# Nanobody variants against a plasmid maintenance system killer protein

The target is a plasmid maintenance system killer protein, or possibly one domain of it, and the binder is a nanobody.

Target sequence: MRIVFADDDLALIETDEAGTTRLPVGVIKSARRKLTLLRAAIDDRSLRNWKSLHYEKLRGDRESQRSIRLNDQYRMVFELDEETEPQTVTILKIEDYH

Starting nanobody: QVQLVESGGGMVQPGGSLRLSCAASGFTLGKHRMSWVRRAPGKGPEWVSTIIGPEGKTSYAESVEGRFTISRDNAKNTLYLQMNSLKPEDTALYYCAKESVFNPPGDYAYWGQGTQVTVSS

Co-folded model of the target and the binder:
Amino acid sequence: MRIVFADDDLALIETDEAGTTRLPVGVIKSARRKLTLLRAAIDDRSLRNWKSLHYEKLRGDRESQRSIRLNDQYRMVFELDEETEPQTVTILKIEDYH
Amino acid sequence: QVQLVESGGGMVQPGGSLRLSCAASGFTLGKHRMSWVRRAPGKGPEWVSTIIGPEGKTSYAESVEGRFTISRDNAKNTLYLQMNSLKPEDTALYYCAKESVFNPPGDYAYWGQGTQVTVSS
Repeated sequence: MRIVFADDDLALIETDEAGTTRLPVGVIKSARRKLTLLRAAIDDRSLRNWKSLHYEKLRGDRESQRSIRLNDQYRMVFELDEETEPQTVTILKIEDYH
Repeated sequence: QVQLVESGGGMVQPGGSLRLSCAASGFTLGKHRMSWVRRAPGKGPEWVSTIIGPEGKTSYAESVEGRFTISRDNAKNTLYLQMNSLKPEDTALYYCAKESVFNPPGDYAYWGQGTQVTVSS
């Protein structure tokens, strides 16, 4: 799938300036691995089949949003556009989900 | 240093319109997720609308959808909120916010002083 960042601060994750995000190093490394997986994925079903991602649809005002876990504290939040070819993932934020 | 300066508030009758502006400095507004947030008297902050940076996709709170339009002028580094069909319940202090995309810290990284909107007959 194609990756788009909703904010250029999120794009720093995959650069040598990732430390300026002030995220823990383990979270940065996990986010990079998950971005690689999202790029390699074909569609929503590919994500659902990868149980360790904990792929979820969010609720309420966020029901257009999806998440995958980065670790036991942080998740990556994104939206899918299934009408583009390849499908587009828009990365929205990295947040504490507790 | 990031600065956000809101303007364009005022008093208006129900059914009226206002356009709010937010002049940004210290960053390129069009590359970032930007939001409008409002605070009514005696209430906490309420999310109103968001525009995402590169693609410019927009989203709205249900209470304002169809009446409010978020937009930007990247050449002027300025965010806008067109507010139509205003209701008394839209009375609030309106803030422009550059949202944090990393949590923690808090809900918003930067916001301005706000601009007051009062809808009253």

The site on the target includes a strand, loop and acidic helix from Val4 to Leu10, along with Thr21, Leu23, Arg62, Glu79 and strand residues between Thr90 and Asp96. Numbering is sequential along each chain and follows no antibody scheme.

All structures and binding changes here come from a computational assessment of predicted interfaces, and none is measured. Each design adds mutations to the baseline, the best design so far.

## Design 1: E55D and N103L

Is E55D with N103L predicted to improve on the starting baseline?

Result: No, it is a large predicted step backward.

In the baseline, Glu55 in CDR2 rests against target Val4, while Asn103 in CDR3 grazes target Ile94, Glu95 and Asp96. The variant cannot be placed reliably on the target, so contacts do not explain the loss.

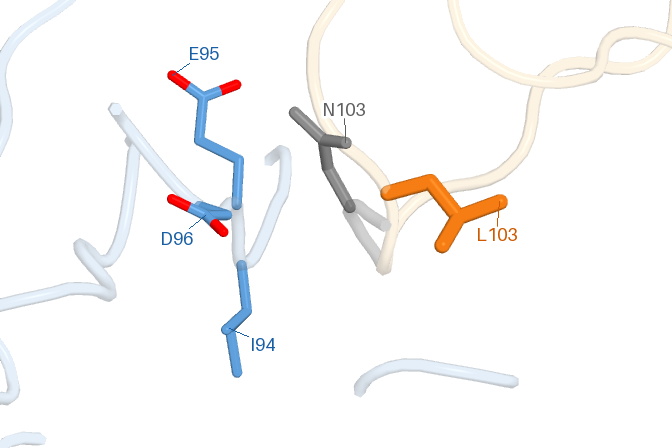
N103L beside target Ile94, Glu95 and Asp96, with the old side chain gray, the new one orange and target residues blue. The close-ups each come from a single predicted structure, whose polar contacts are dashed; the text follows the consensus of the predictions, so the two can differ.

## Design 2: I52S and F102M

What do I52S and F102M do to binding?

Result: They impair predicted binding and are dropped.

Binder Ile52 touches target Ala6, and binder Phe102 lies against target Asp9, Leu10, Thr21, Leu23 and Ile94. The variant's position is uncertain, but a small polar serine and a flexible methionine may cover these largely nonpolar surfaces less well.

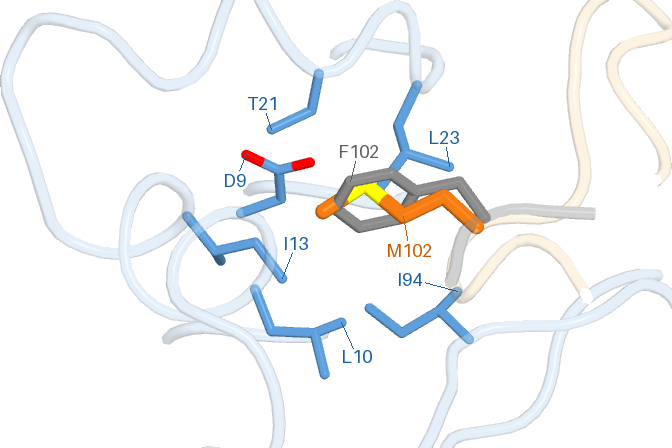
F102M among target Asp9, Leu10, Ile13, Thr21, Leu23 and Ile94.

## Design 3: E55T and A109D

How does E55T with A109D compare with the baseline?

Result: It probably outperforms the baseline, and both mutations carry forward.

Binder Thr55 only brushes target Val4, where glutamate packs, and position 109 has no steady contact before or after. The backbone of binder Asn103 gains a hydrogen bond to target Lys93, while binder Gly53 loses its bond to target Ala6. This exchange does not clearly explain the gain.

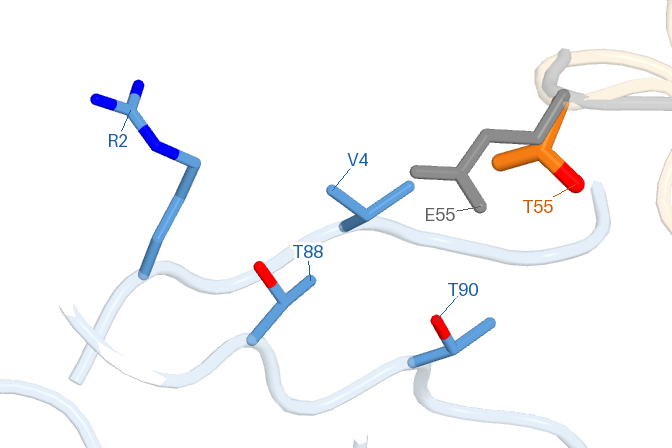
E55T near target Arg2, Val4, Thr88 and Thr90.

## Design 4: H32F and V101F

What binding outcome is expected from H32F and V101F?

Result: Binding is expected to be greatly impaired, so the baseline stays.

His32 in CDR1 hydrogen-bonds to target Asp7. Val101 in CDR3 fits against target Asp7 and Leu10 and pairs backbones with target Ile94. No dependable structure emerges, but phenylalanine cannot form histidine's side-chain bond and may be too bulky at 101.

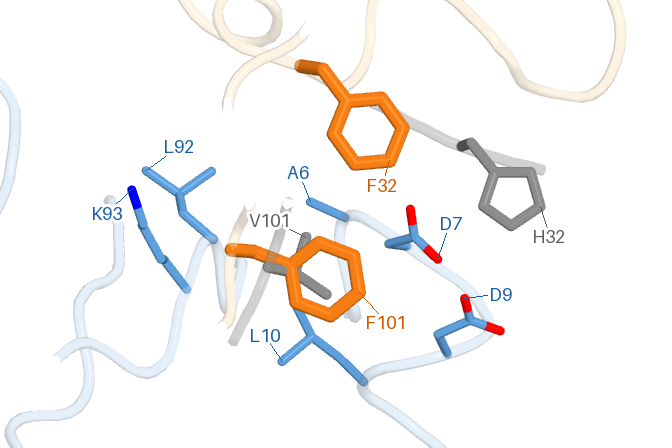
V101F and H32F near target Asp7, Leu10 and Lys93.

## Design 5: K31N and P104N

Are K31N and P104N predicted to be an improvement?

Result: No, the prediction is roughly equal, and neither is kept.

Binder Asn31 retains lysine's packing and backbone bond with target Asp8 and adds a hydrogen bond. Binder Asn104, like proline, bonds through its backbone to target Lys93. Preserving these backbone contacts may be why little changes.

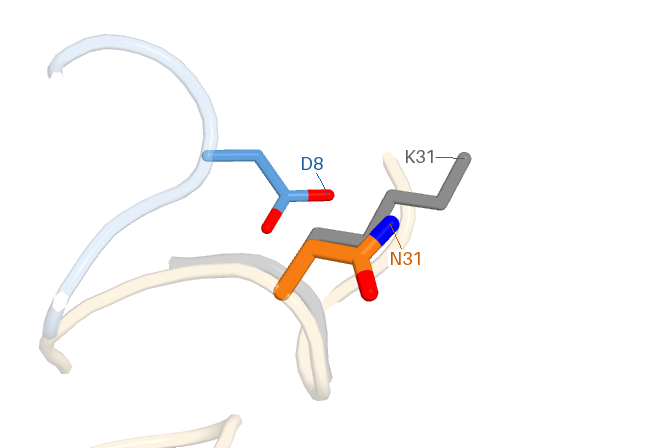
K31N beside target Asp8.

## Design 6: F102R and P105W

How do F102R and P105W affect binding?

Result: They severely impair predicted binding and are discarded.

Binder Phe102 covers a patch including target Leu10, Ile13, Leu23 and Ile94, while binder Pro105 meets target Arg62 and Glu95. The variant has no trustworthy placement. A charge on that hydrophobic patch could be costly, as could tryptophan's bulk at 105.

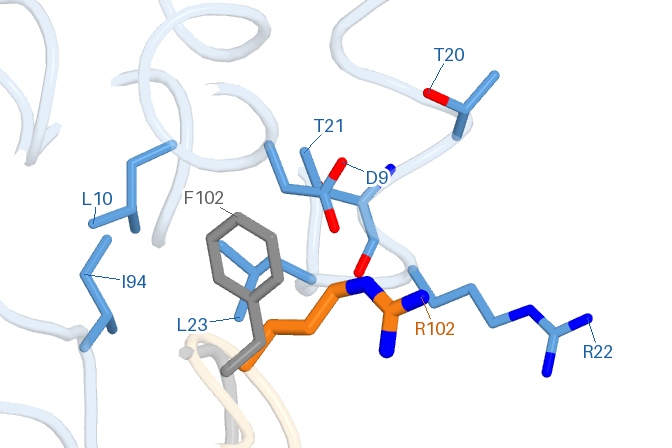
F102R near target Asp9, Leu10, Thr21, Leu23 and Ile94.

## Design 7: S100Y and G106L

How does S100Y with G106L fare against the baseline?

Result: It probably underperforms by a wide margin, and the baseline stands.

Ser100 and Gly106 in CDR3 only skim target Lys93, and their replacements' contacts are unresolved. Losing such light contacts explains little, though larger side chains might distort the loop.

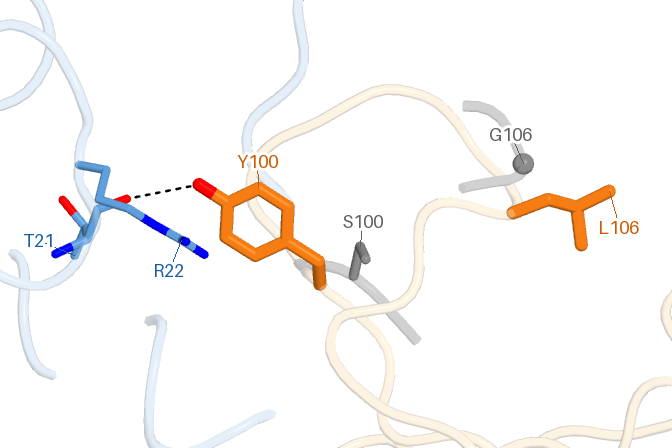
S100Y and G106L with target Thr21 and Arg22.

## Design 8: H32Y and F102D

What is the expected outcome of H32Y and F102D?

Result: Much weaker binding is expected, so neither is retained.

The mutations replace the binder's histidine at target Asp7 and its aromatic ring on the hydrophobic patch. The new arrangement is uncertain. Aspartate seems poorly suited to nonpolar neighbours and acidic target Asp9, but the larger tyrosine may also contribute.

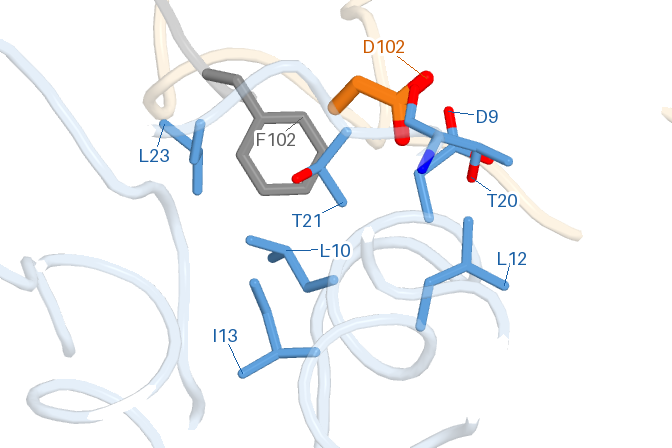
F102D, laid onto the earlier design's pose, near target Asp9, Leu10, Ile13 and Leu23.

## Design 9: K31R and R33L

Is K31R with R33L predicted to beat the baseline?

Result: Yes, it is a predicted improvement and becomes the baseline.

Binder Arg31 keeps lysine's contacts with target Asp8 and adds a salt bridge. Binder Leu33 gives up arginine's bond to the backbone of target Leu92, but settles against target Ala6 and keeps its own backbone bond to target Asp7.

Elsewhere, binder Glu99 gains a salt bridge with target Lys93, binder Pro104 loses its bond to that lysine, and binder Phe102 leaves target Ile94. Better charge pairing and the new nonpolar contact plausibly outweigh the losses, though neither mutation can be credited alone.

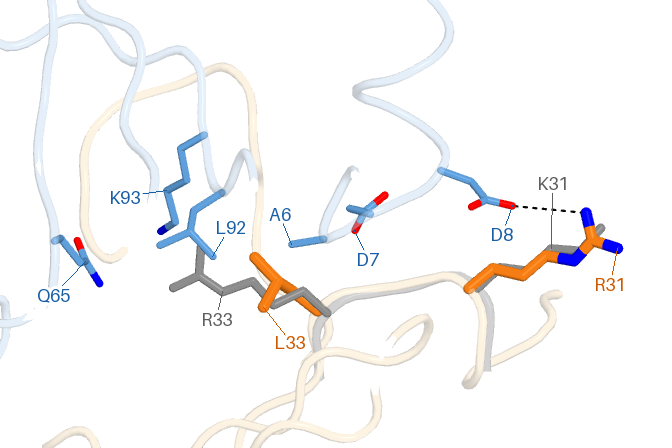
R33L and K31R near target Ala6, Asp7, Asp8, Leu92 and Lys93.

## Design 10: P54S and N103K

What do P54S and N103K do to binding?

Result: They enhance predicted binding, and both carry forward.

Like proline, binder Ser54 touches target Ala6, but it also hydrogen-bonds to the backbones of target Phe5 and Ala6. Serine offers a hydroxyl and a backbone NH, both absent from proline, which may suit this stretch of target backbone.

Binder Lys103 bonds through its backbone to target Lys93, whereas asparagine only grazes target Ile94 and Glu95. Binder Gly53 regains its bond to target Ala6, and binder Glu99 and Pro104 settle against target Lys93 and Glu95, respectively. Either mutation could drive the gain.

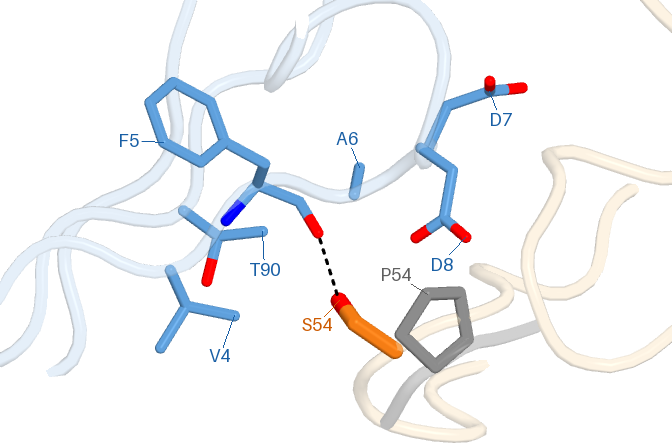
P54S beside target Val4, Phe5, Ala6 and Thr90.

## Design 11: G53Q and V101N

How does G53Q with V101N compare with the baseline?

Result: It probably falls far short and is set aside.

Binder Gln53 touches target Ala6 and bonds to the backbone of target Phe5, but binder positions 53 and 54 both lose their backbone bonds to Ala6. Binder Asn101 keeps valine's contacts, placing a polar amide against target Leu10. Either change could be costly.

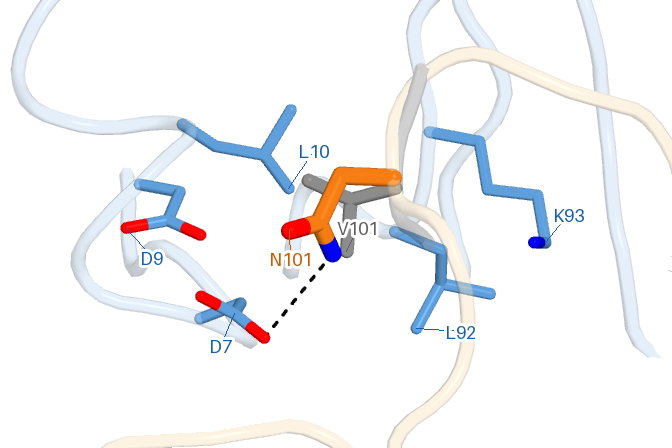
V101N near target Asp7, Asp9, Leu10, Leu92 and Lys93.

## Design 12: V101A and P104S

What binding outcome is expected from V101A and P104S?

Result: Predicted binding is greatly impaired, so the baseline stays.

Binder Ala101 keeps valine's partners but probably fills the space beside target Leu10 less fully. Binder Ser104 trades proline's packing on target Glu95 for a bond to the backbone of target Asp96. Binder Glu99 also stops packing against target Lys93.

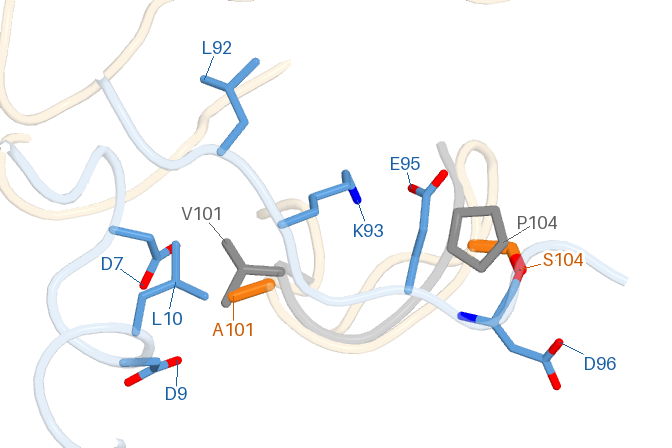
V101A and P104S with target Asp7, Leu10, Glu95 and Asp96.

## Design 13: K57R and P104Y

Are K57R and P104Y predicted to improve the baseline?

Result: No, they are a large predicted step backward and are dropped.

Binder Arg57 preserves the salt bridge with target Glu79 and adds a bond to target Thr90. Binder Tyr104 engages target Asp96 in place of Glu95. Despite further new contacts, target Lys93 loses packing from binder Glu99 and backbone bonds from binder Ser100 and Lys103, suggesting an unfavorable shift in CDR3.

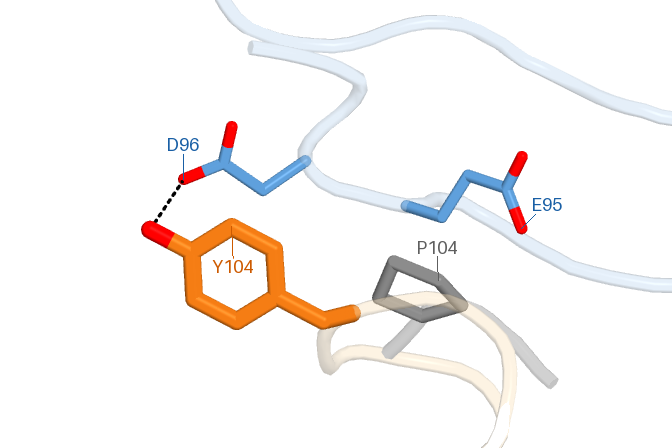
P104Y beside target Glu95 and Asp96.

## Design 14: I52T and P104T

How do I52T and P104T affect binding?

Result: They sharply weaken modelled binding, and neither is kept.

Binder Ile52 spans target Ala6 and Leu92, whereas threonine reaches only Ala6. Binder Thr104 leaves target Glu95 and merely brushes target Lys93 and Asp96. Binder Ser54 also loses its hold on target Ala6. These losses may outweigh packing gained elsewhere.

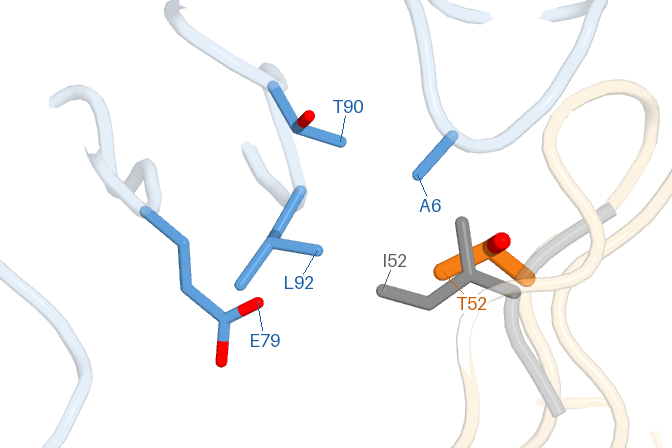
I52T near target Ala6, Glu79, Thr90 and Leu92.

## Design 15: V101W and P104N

How does V101W with P104N fare against the baseline?

Result: It probably performs far worse and is discarded.

Binder Val101 sits against target Asp7 and Leu10, and binder Pro104 against target Glu95, but the variant cannot be positioned reliably. Crowding by tryptophan is plausible, since P104N appears tolerated in design 5, although with another partner mutation and baseline.

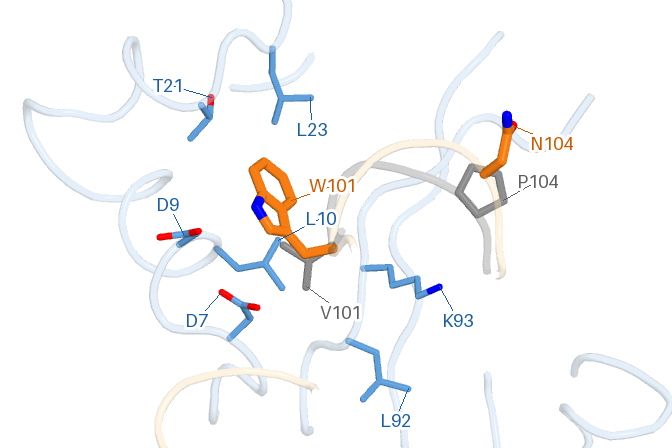
V101W and P104N with target Asp7, Leu10, Leu23 and Lys93.

## Design 16: G53R and S54R

What is the expected outcome of G53R and S54R?

Result: Weaker binding is expected, and the baseline stands.

Binder Arg53 touches and hydrogen-bonds to target Thr90, while binder Arg54 finds no lasting partner. The original pair's bonds to target Phe5 and Ala6 disappear, as does binder Pro104's contact with target Glu95. The new contact apparently fails to compensate.

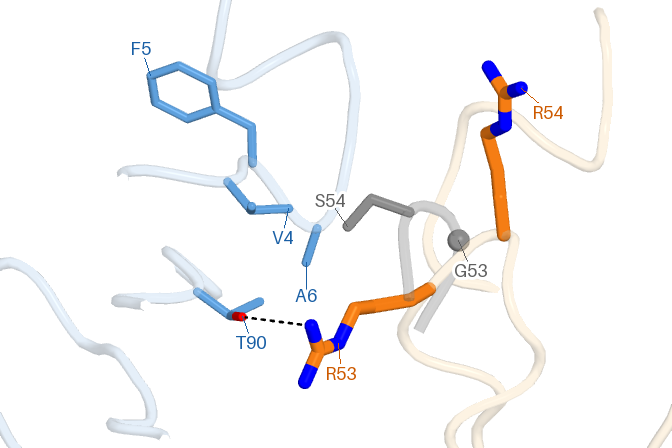
S54R and G53R near target Val4, Phe5, Ala6 and Thr90.

## The overall best: K31R, R33L, P54S, E55T, N103K and A109D

Design 10 is predicted to bind far better than the start, with moderate confidence in its modelled interface.

Final sequence: QVQLVESGGGMVQPGGSLRLSCAASGFTLGRHLMSWVRRAPGKGPEWVSTIIGSTGKTSYAESVEGRFTISRDNAKNTLYLQMNSLKPEDTALYYCAKESVFKPPGDYDYWGQGTQVTVSS

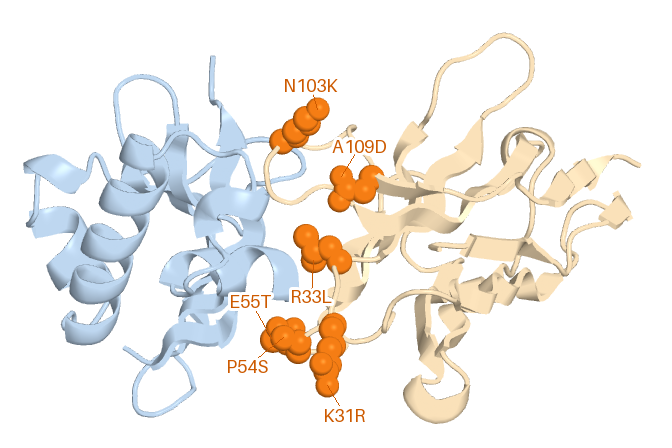
The whole final complex, with the target pale blue, the binder pale orange and side chains that differ from the start as orange spheres.

## What this target wants

Because the mutations come in pairs, single-position preferences are inferences. In CDR1, the predictions favor Arg31 pairing with target Asp8, His32 bonding to target Asp7 and nonpolar Leu33 against target Ala6. In CDR2, they favor hydrophobic Ile52, small Gly53 and Ser54 along the target backbone, and a positive residue at 57 facing target Glu79.

In CDR3, they favor medium-sized, nonpolar Val101 beside target Leu10 and aromatic Phe102 against target Thr21 and Leu23. Binder Lys98 pairs with target Asp9, while binder Glu99 and the backbones of Ser100 and Lys103 hold target Lys93. Prolines at 104 and 105 add packing.

The predictions argue against charge at binder position 102, a smaller, polar or aromatic residue at 101, and long side chains at 53. They also disfavor gaining side-chain contacts at the cost of backbone bonds to target Ala6 and Lys93.